# Mutating a nanobody against a heme NO-binding domain

The target was a heme NO-binding domain-containing protein from Halobacteriales.

Target sequence: MHGIVLKGLKDFVVTHHGHEAWQAIQTEAGLKGKIYVPVTEYPDEEVMTLVGAASSITDTDVPDLLEEFGRFLVTPLLETYGVHVNKDWTGLELVANVEKYIHTSLRAKEISAYTPPELQSGWIESDRVGIIYDSDRKLCHFARGLMVGIGQYFNDPLRIEEPSCMHNGDNQCRFVVSRAGTI

Starting nanobody, numbered sequentially along the chain: QVQLQESGGGLVQAGGSLRLSCAASEHSFNIWLVGWFRQAPGKEREFVAAIDLRDGELYYADSVKGRFTISRDNAKRTQYLQMSSLKPEDTAVYYCAAVGVVLDDGYIRDKWYWGQGTQVTVSS

All structures and outcomes here were predicted by computer, and none was measured in a laboratory.

## 1. Asn30Asp and Trp112Leu

The nanobody's Asn30, in CDR1, lay against target Val83, and its Trp112, in CDR3, against target Val39. Mutating them to aspartate and leucine brought a large predicted loss, and the starting design remained the parent. The mutant could not be placed reliably on the target. A charge beside one valine or a smaller cover for the other might have been responsible, but the two effects could not be separated.

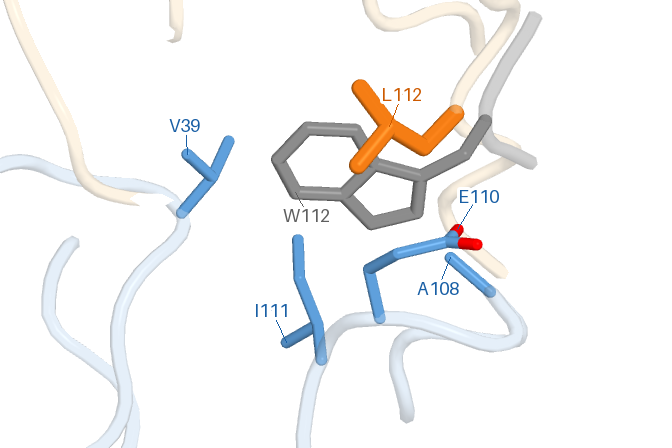
Trp112Leu near target Val39 and Ile111, with the old side chain gray, the new one orange and target residues blue. In every panel, a dashed line is a polar contact in that particular model; some don't hold up in repeat predictions, and the text doesn't count them.

## 2. Asp110Ser

Asp110 in CDR3 hydrogen-bonded to target His2 and Tyr81 and also rested against the tyrosine. The serine mutant was predicted to bind much more weakly and was dropped. No dependable binding position emerged. Serine is shorter and uncharged, and probably could not bridge the two partners as a carboxylate did.

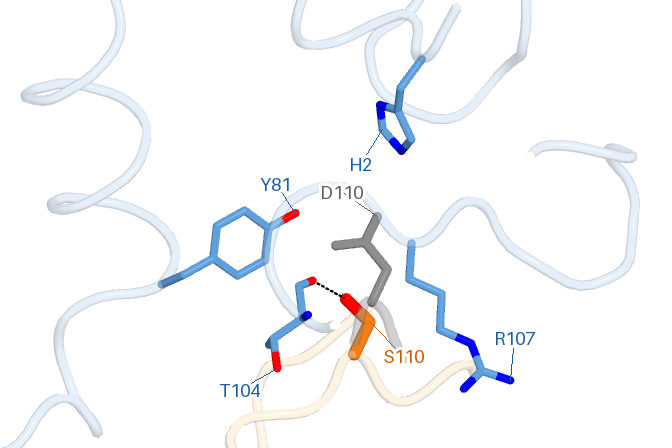
Asp110Ser with target His2 and Tyr81.

## 3. Asp55Met

In CDR2, Asp55 formed a salt bridge with target Lys7, while lying near the like charge of target Asp11. With methionine there, the mutant came out behind in the prediction and was set aside. Met55 found no lasting partner, and other contacts vanished, including the salt bridge from nanobody Glu57 to target Lys10. The attraction to Lys7 apparently outweighed any repulsion from Asp11.

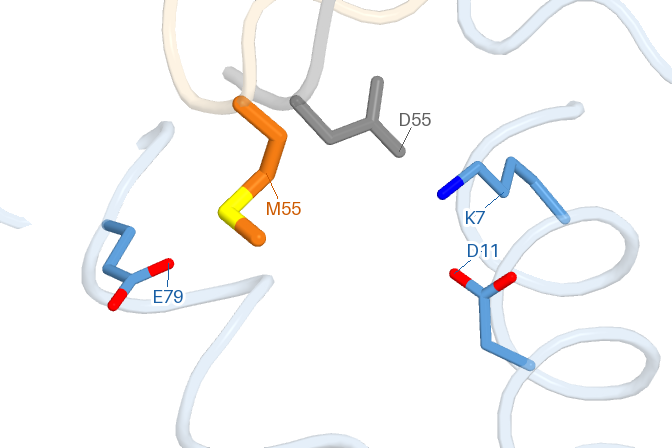
Asp55Met with target Lys7 and Asp11.

## 4. Tyr107Ala

Tyr107 in CDR3 leaned on target Lys100 and Thr104. Cutting it back to alanine left the prediction essentially unchanged, and the parent kept its tyrosine. Ala107 only grazed Lys100, which suggested that the ring's contacts contributed little in this parent.

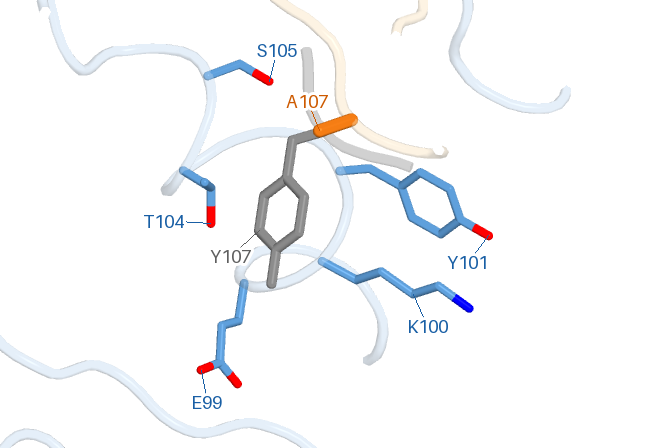
Tyr107Ala with target Lys100 and Thr104.

## 5. Leu33Phe

Leu33 in CDR1 sat against Pro38 and Val39 in a target loop. Phenylalanine gave a predicted gain, and this mutant became the parent. The ring kept both contacts and reached target Val37 too, although a backbone hydrogen bond from nanobody Val101 to target His84 was lost. A broader nonpolar face probably covered this hydrophobic stretch more fully.

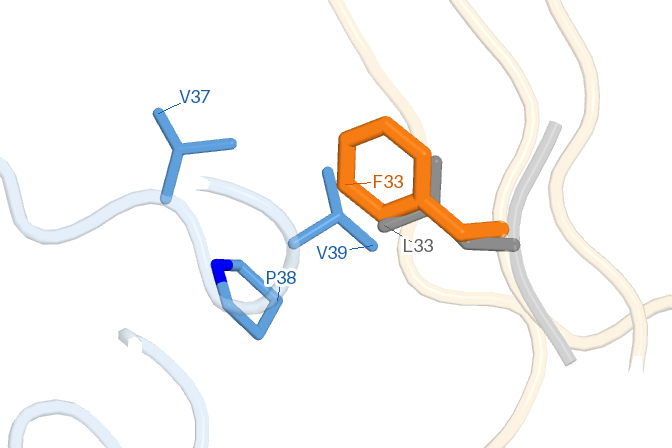
Leu33Phe with target Val37, Pro38 and Val39.

## 6. Leu103Glu

Leu103 in CDR3 touched target His84. The glutamate mutant was predicted to bind more tightly and took over as parent, carrying Phe33 with it. Glu103 lay along target Lys100 and formed a salt bridge with it, while nanobody Ile108 also gained contact with that lysine. Glutamate likely suited the site because its methylenes could meet the lysine's stem while its carboxylate paired with the charged tip.

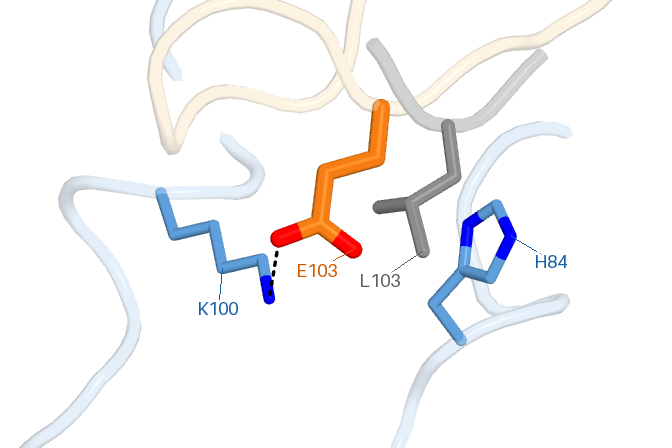
Leu103Glu with target His84 and Lys100.

## 7. Arg54Ile and Asp110Thr

Arg54 in CDR2 touched target Ile4 and Thr80 and hydrogen-bonded to the latter, while Asp110 in CDR3 held target His2 and Tyr81. With isoleucine and threonine in their places, the mutant came out far behind in the prediction and was discarded.

The nanobody shifted on the target. Ile54 touched only Thr80, Thr110 bonded instead to the backbone of target Tyr81 and Gly82, and nanobody Phe33 lost target Pro38. Removing the carboxylate was a plausible cause, given the serine result, but Arg54Ile may have contributed.

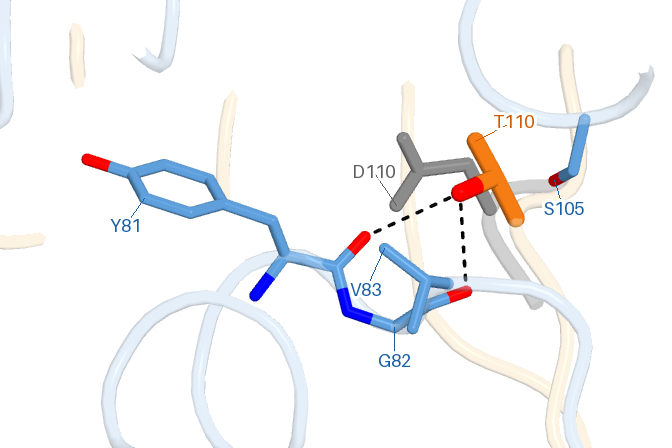
Asp110Thr near target Tyr81 and Gly82, with the old binder laid onto the new pose.

## 8. Trp112Phe

Trp112 in CDR3 covered target Val39. The phenylalanine mutant came out level in the prediction, so tryptophan stayed. Phe112 maintained the contact, suggesting that a smaller aromatic ring was enough.

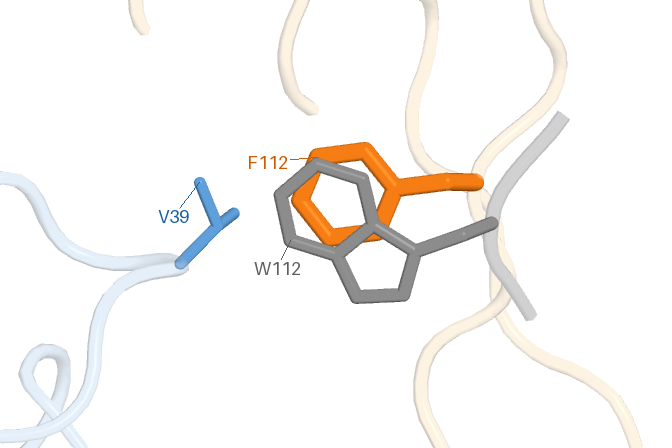
Trp112Phe with target Val39.

## 9. Asp110Pro

Proline was next to replace Asp110, the CDR3 partner of target His2 and Tyr81. The result was a large predicted loss, and the parent stood. Pro110 merely brushed Tyr81 and a few other target residues, while nanobody Glu103 and Ile108 lost side-chain contacts with target Lys100. Proline cannot supply aspartate's hydrogen bonds, and its ring may also have distorted the loop.

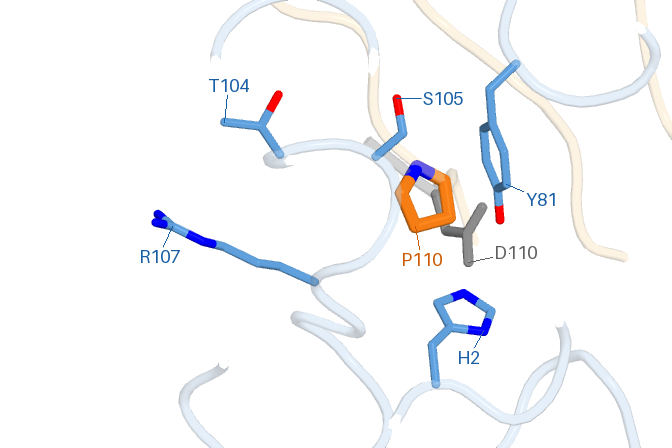
Asp110Pro with target His2, Tyr81, Thr104, Ser105 and Arg107.

## 10. Asp52Asn and Arg54Pro

In CDR2, Asp52 made only glancing contact with target Lys7 and Pro38, while Arg54 engaged target Ile4 and Thr80. The mutant with asparagine and proline came out ahead in the prediction and became the parent.

Asn52 settled against Lys7 and Pro38, and Pro54 against target Glu79. The nanobody's Glu57 and Tyr59 also closed on Lys7, and its Trp32 on target His2, though its Val101 lost Thr80. Proline may have stiffened the loop, and a neutral amide may have fitted more easily among its acidic residues. Neither mutation could be credited alone.

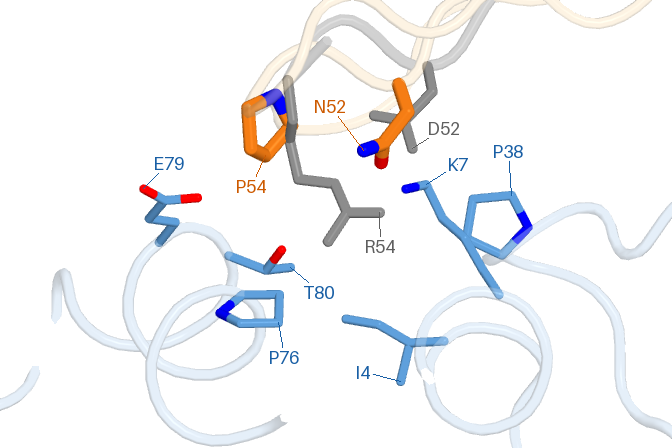
Asp52Asn and Arg54Pro with target Lys7, Pro38, Glu79 and Thr80.

## 11. Asn30Tyr

Asn30 in CDR1 bordered target Val83. The tyrosine mutant was predicted to bind about as tightly as the parent and was not adopted. Tyr30 touched the same valine, so the added bulk apparently found nothing further to grip.

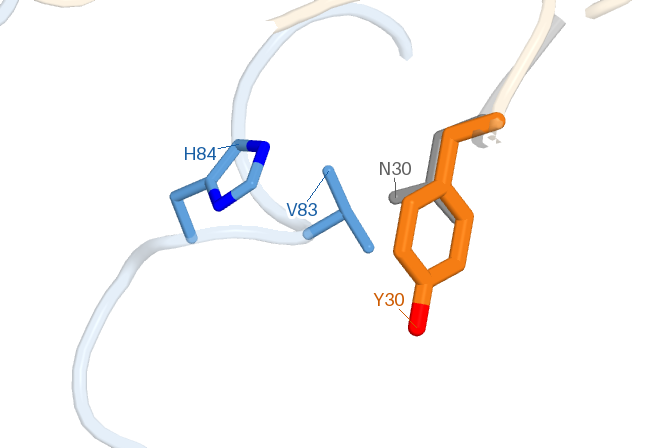
Asn30Tyr with target Val83 and His84.

## 12. Phe29Ser

Phe29 in CDR1 had no consistent contact with the target. Serine brought neither a predicted gain nor a loss, and phenylalanine was retained. Ser29 just skimmed target Val83, as might be expected of a position at the margin of the interface.

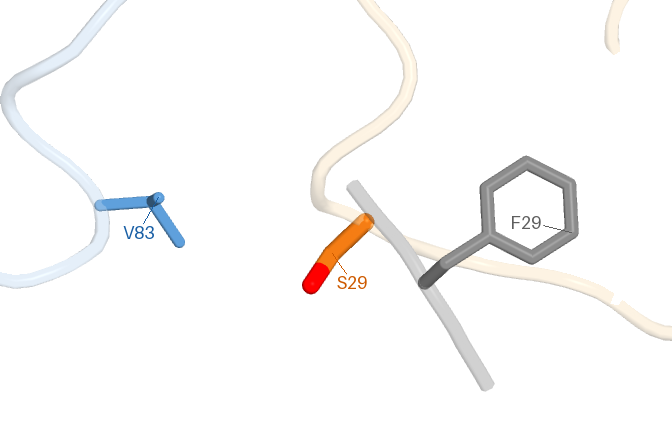
Phe29Ser near target Val83, with the old binder laid onto the new pose.

## 13. Asp55Gly

Asp55 in CDR2 still paired with target Lys7, close to target Asp11. The glycine mutant was predicted to bind far more weakly and went no further. Gly55 held no target residue, nanobody Asn52 and Tyr59 lost Lys7, and nanobody Glu57 again lost its salt bridge to target Lys10. Together with the methionine result, this suggested that the aspartate helped organize its neighbors around the lysines.

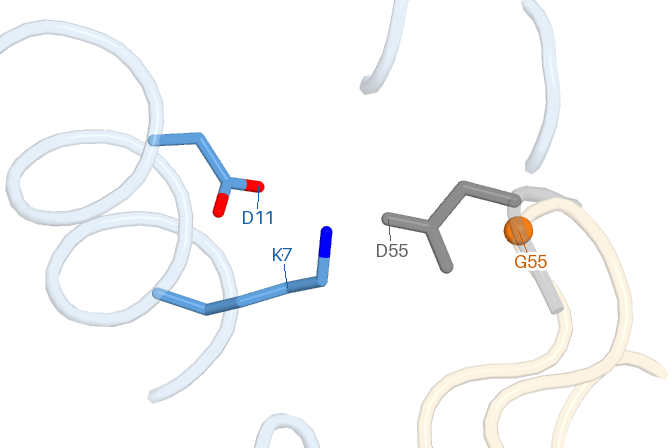
Asp55Gly with target Lys7 and Asp11.

## 14. Pro54Ile

Pro54 in CDR2 rested on target Glu79. Isoleucine produced a large predicted loss, so proline stayed. Ile54 touched both Glu79 and target Thr80, but nanobody Asn52 came away from target Lys7 and Pro38, and nanobody Trp32 from target His2. Proline's value over isoleucine therefore seemed to lie in shaping the loop for its neighbors.

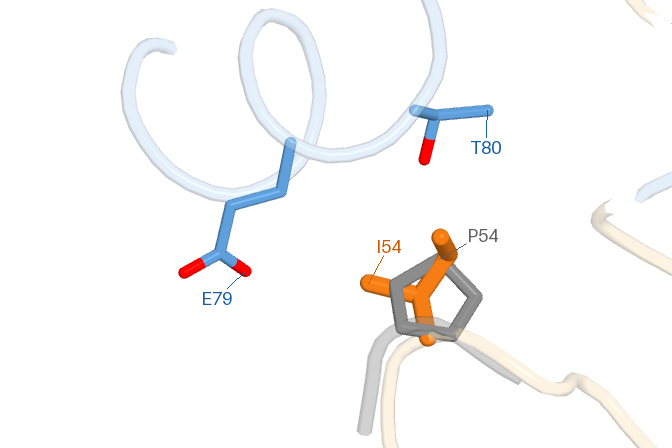
Pro54Ile with target Glu79 and Thr80.

## 15. Asn30Val

Valine was also tried in place of Asn30, the CDR1 neighbor of target Val83. The prediction hardly moved, and the parent was kept. Val30 preserved the contact, as tyrosine had, so the site appeared to accept quite different neutral side chains.

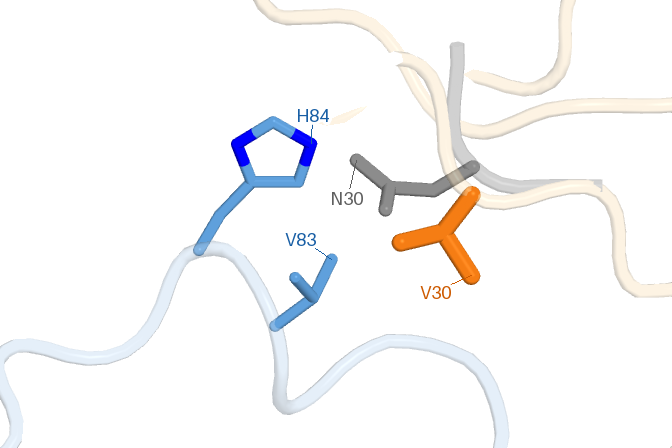
Asn30Val with target Val83 and His84.

## 16. Val99Phe

Val99 in CDR3 met target Val39. The phenylalanine mutant fell far behind in the prediction and was not carried forward. It had no reliable placement, leaving no contacts to explain the result. Crowding was possible, since the nanobody's Trp32, Phe33 and Trp112 already surrounded that valine.

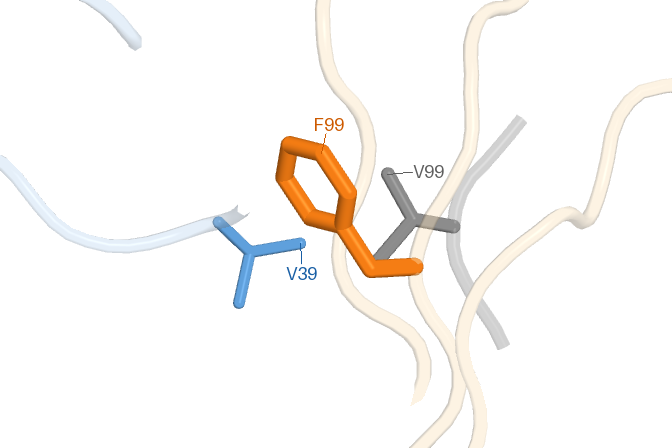
Val99Phe with target Val39.

## 17. Ile108Met

Ile108 in CDR3 nestled among target Tyr81, His84, Lys100 and Tyr101, with backbone hydrogen bonds to target Lys100 and Thr104. The methionine mutant was predicted to bind about equally well, and isoleucine was retained. Met108 kept both bonds and the three ring contacts, which probably preserved the fit. It no longer lay against the side of Lys100, and nanobody Glu103 lost its salt bridge there, so that bridge appeared dispensable in this mutant.

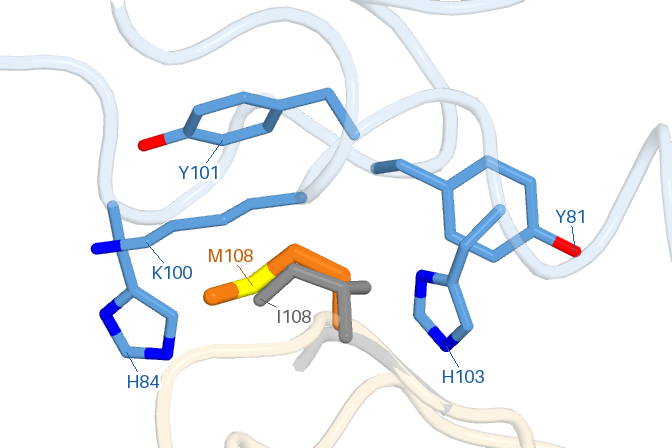
Ile108Met with target Tyr81, His84, Lys100 and Tyr101.

## The resulting design

The best design was mutant 10, which combined Leu33Phe, Asp52Asn, Arg54Pro and Leu103Glu. It came out far ahead of the starting nanobody in the prediction, with a confidently modelled interface.

Final sequence: QVQLQESGGGLVQAGGSLRLSCAASEHSFNIWFVGWFRQAPGKEREFVAAINLPDGELYYADSVKGRFTISRDNAKRTQYLQMSSLKPEDTAVYYCAAVGVVEDDGYIRDKWYWGQGTQVTVSS

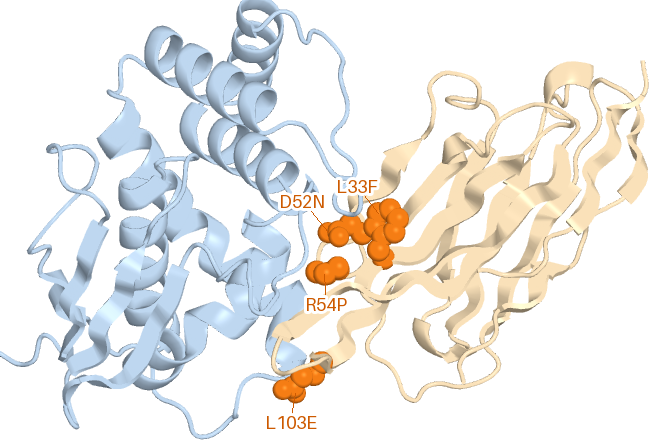
The final complex, with the target pale blue, the nanobody pale orange and the mutated side chains as orange spheres.

## What the predictions favored

The predictions favored keeping two nanobody aspartates: Asp110 for hydrogen bonds to target His2 and Tyr81, and Asp55, alongside Glu57, facing target Lys7 and Lys10. Every mutant that replaced either aspartate showed a predicted loss. Within CDR2, Asn52 and Pro54 were favored as a pair, and isoleucine was a poor substitute for the proline.

The target's loop from Val37 to Val39 called for nonpolar cover of the proper size. The predictions preferred phenylalanine to leucine at nanobody position 33 and valine to phenylalanine at 99, and accepted tryptophan or phenylalanine at 112. Near target Lys100, they favored glutamate over leucine at 103, with isoleucine or methionine at 108 against the neighboring target rings.

Nanobody positions 29, 30 and 107 tolerated the single mutations tried, although Tyr107 was tested only before it gained its final contacts, including a hydrogen bond to target Glu99. The changes to avoid were removing either key aspartate, putting a bulky ring at 99, exchanging Pro54 for isoleucine, and combining Asn30Asp with Trp112Leu.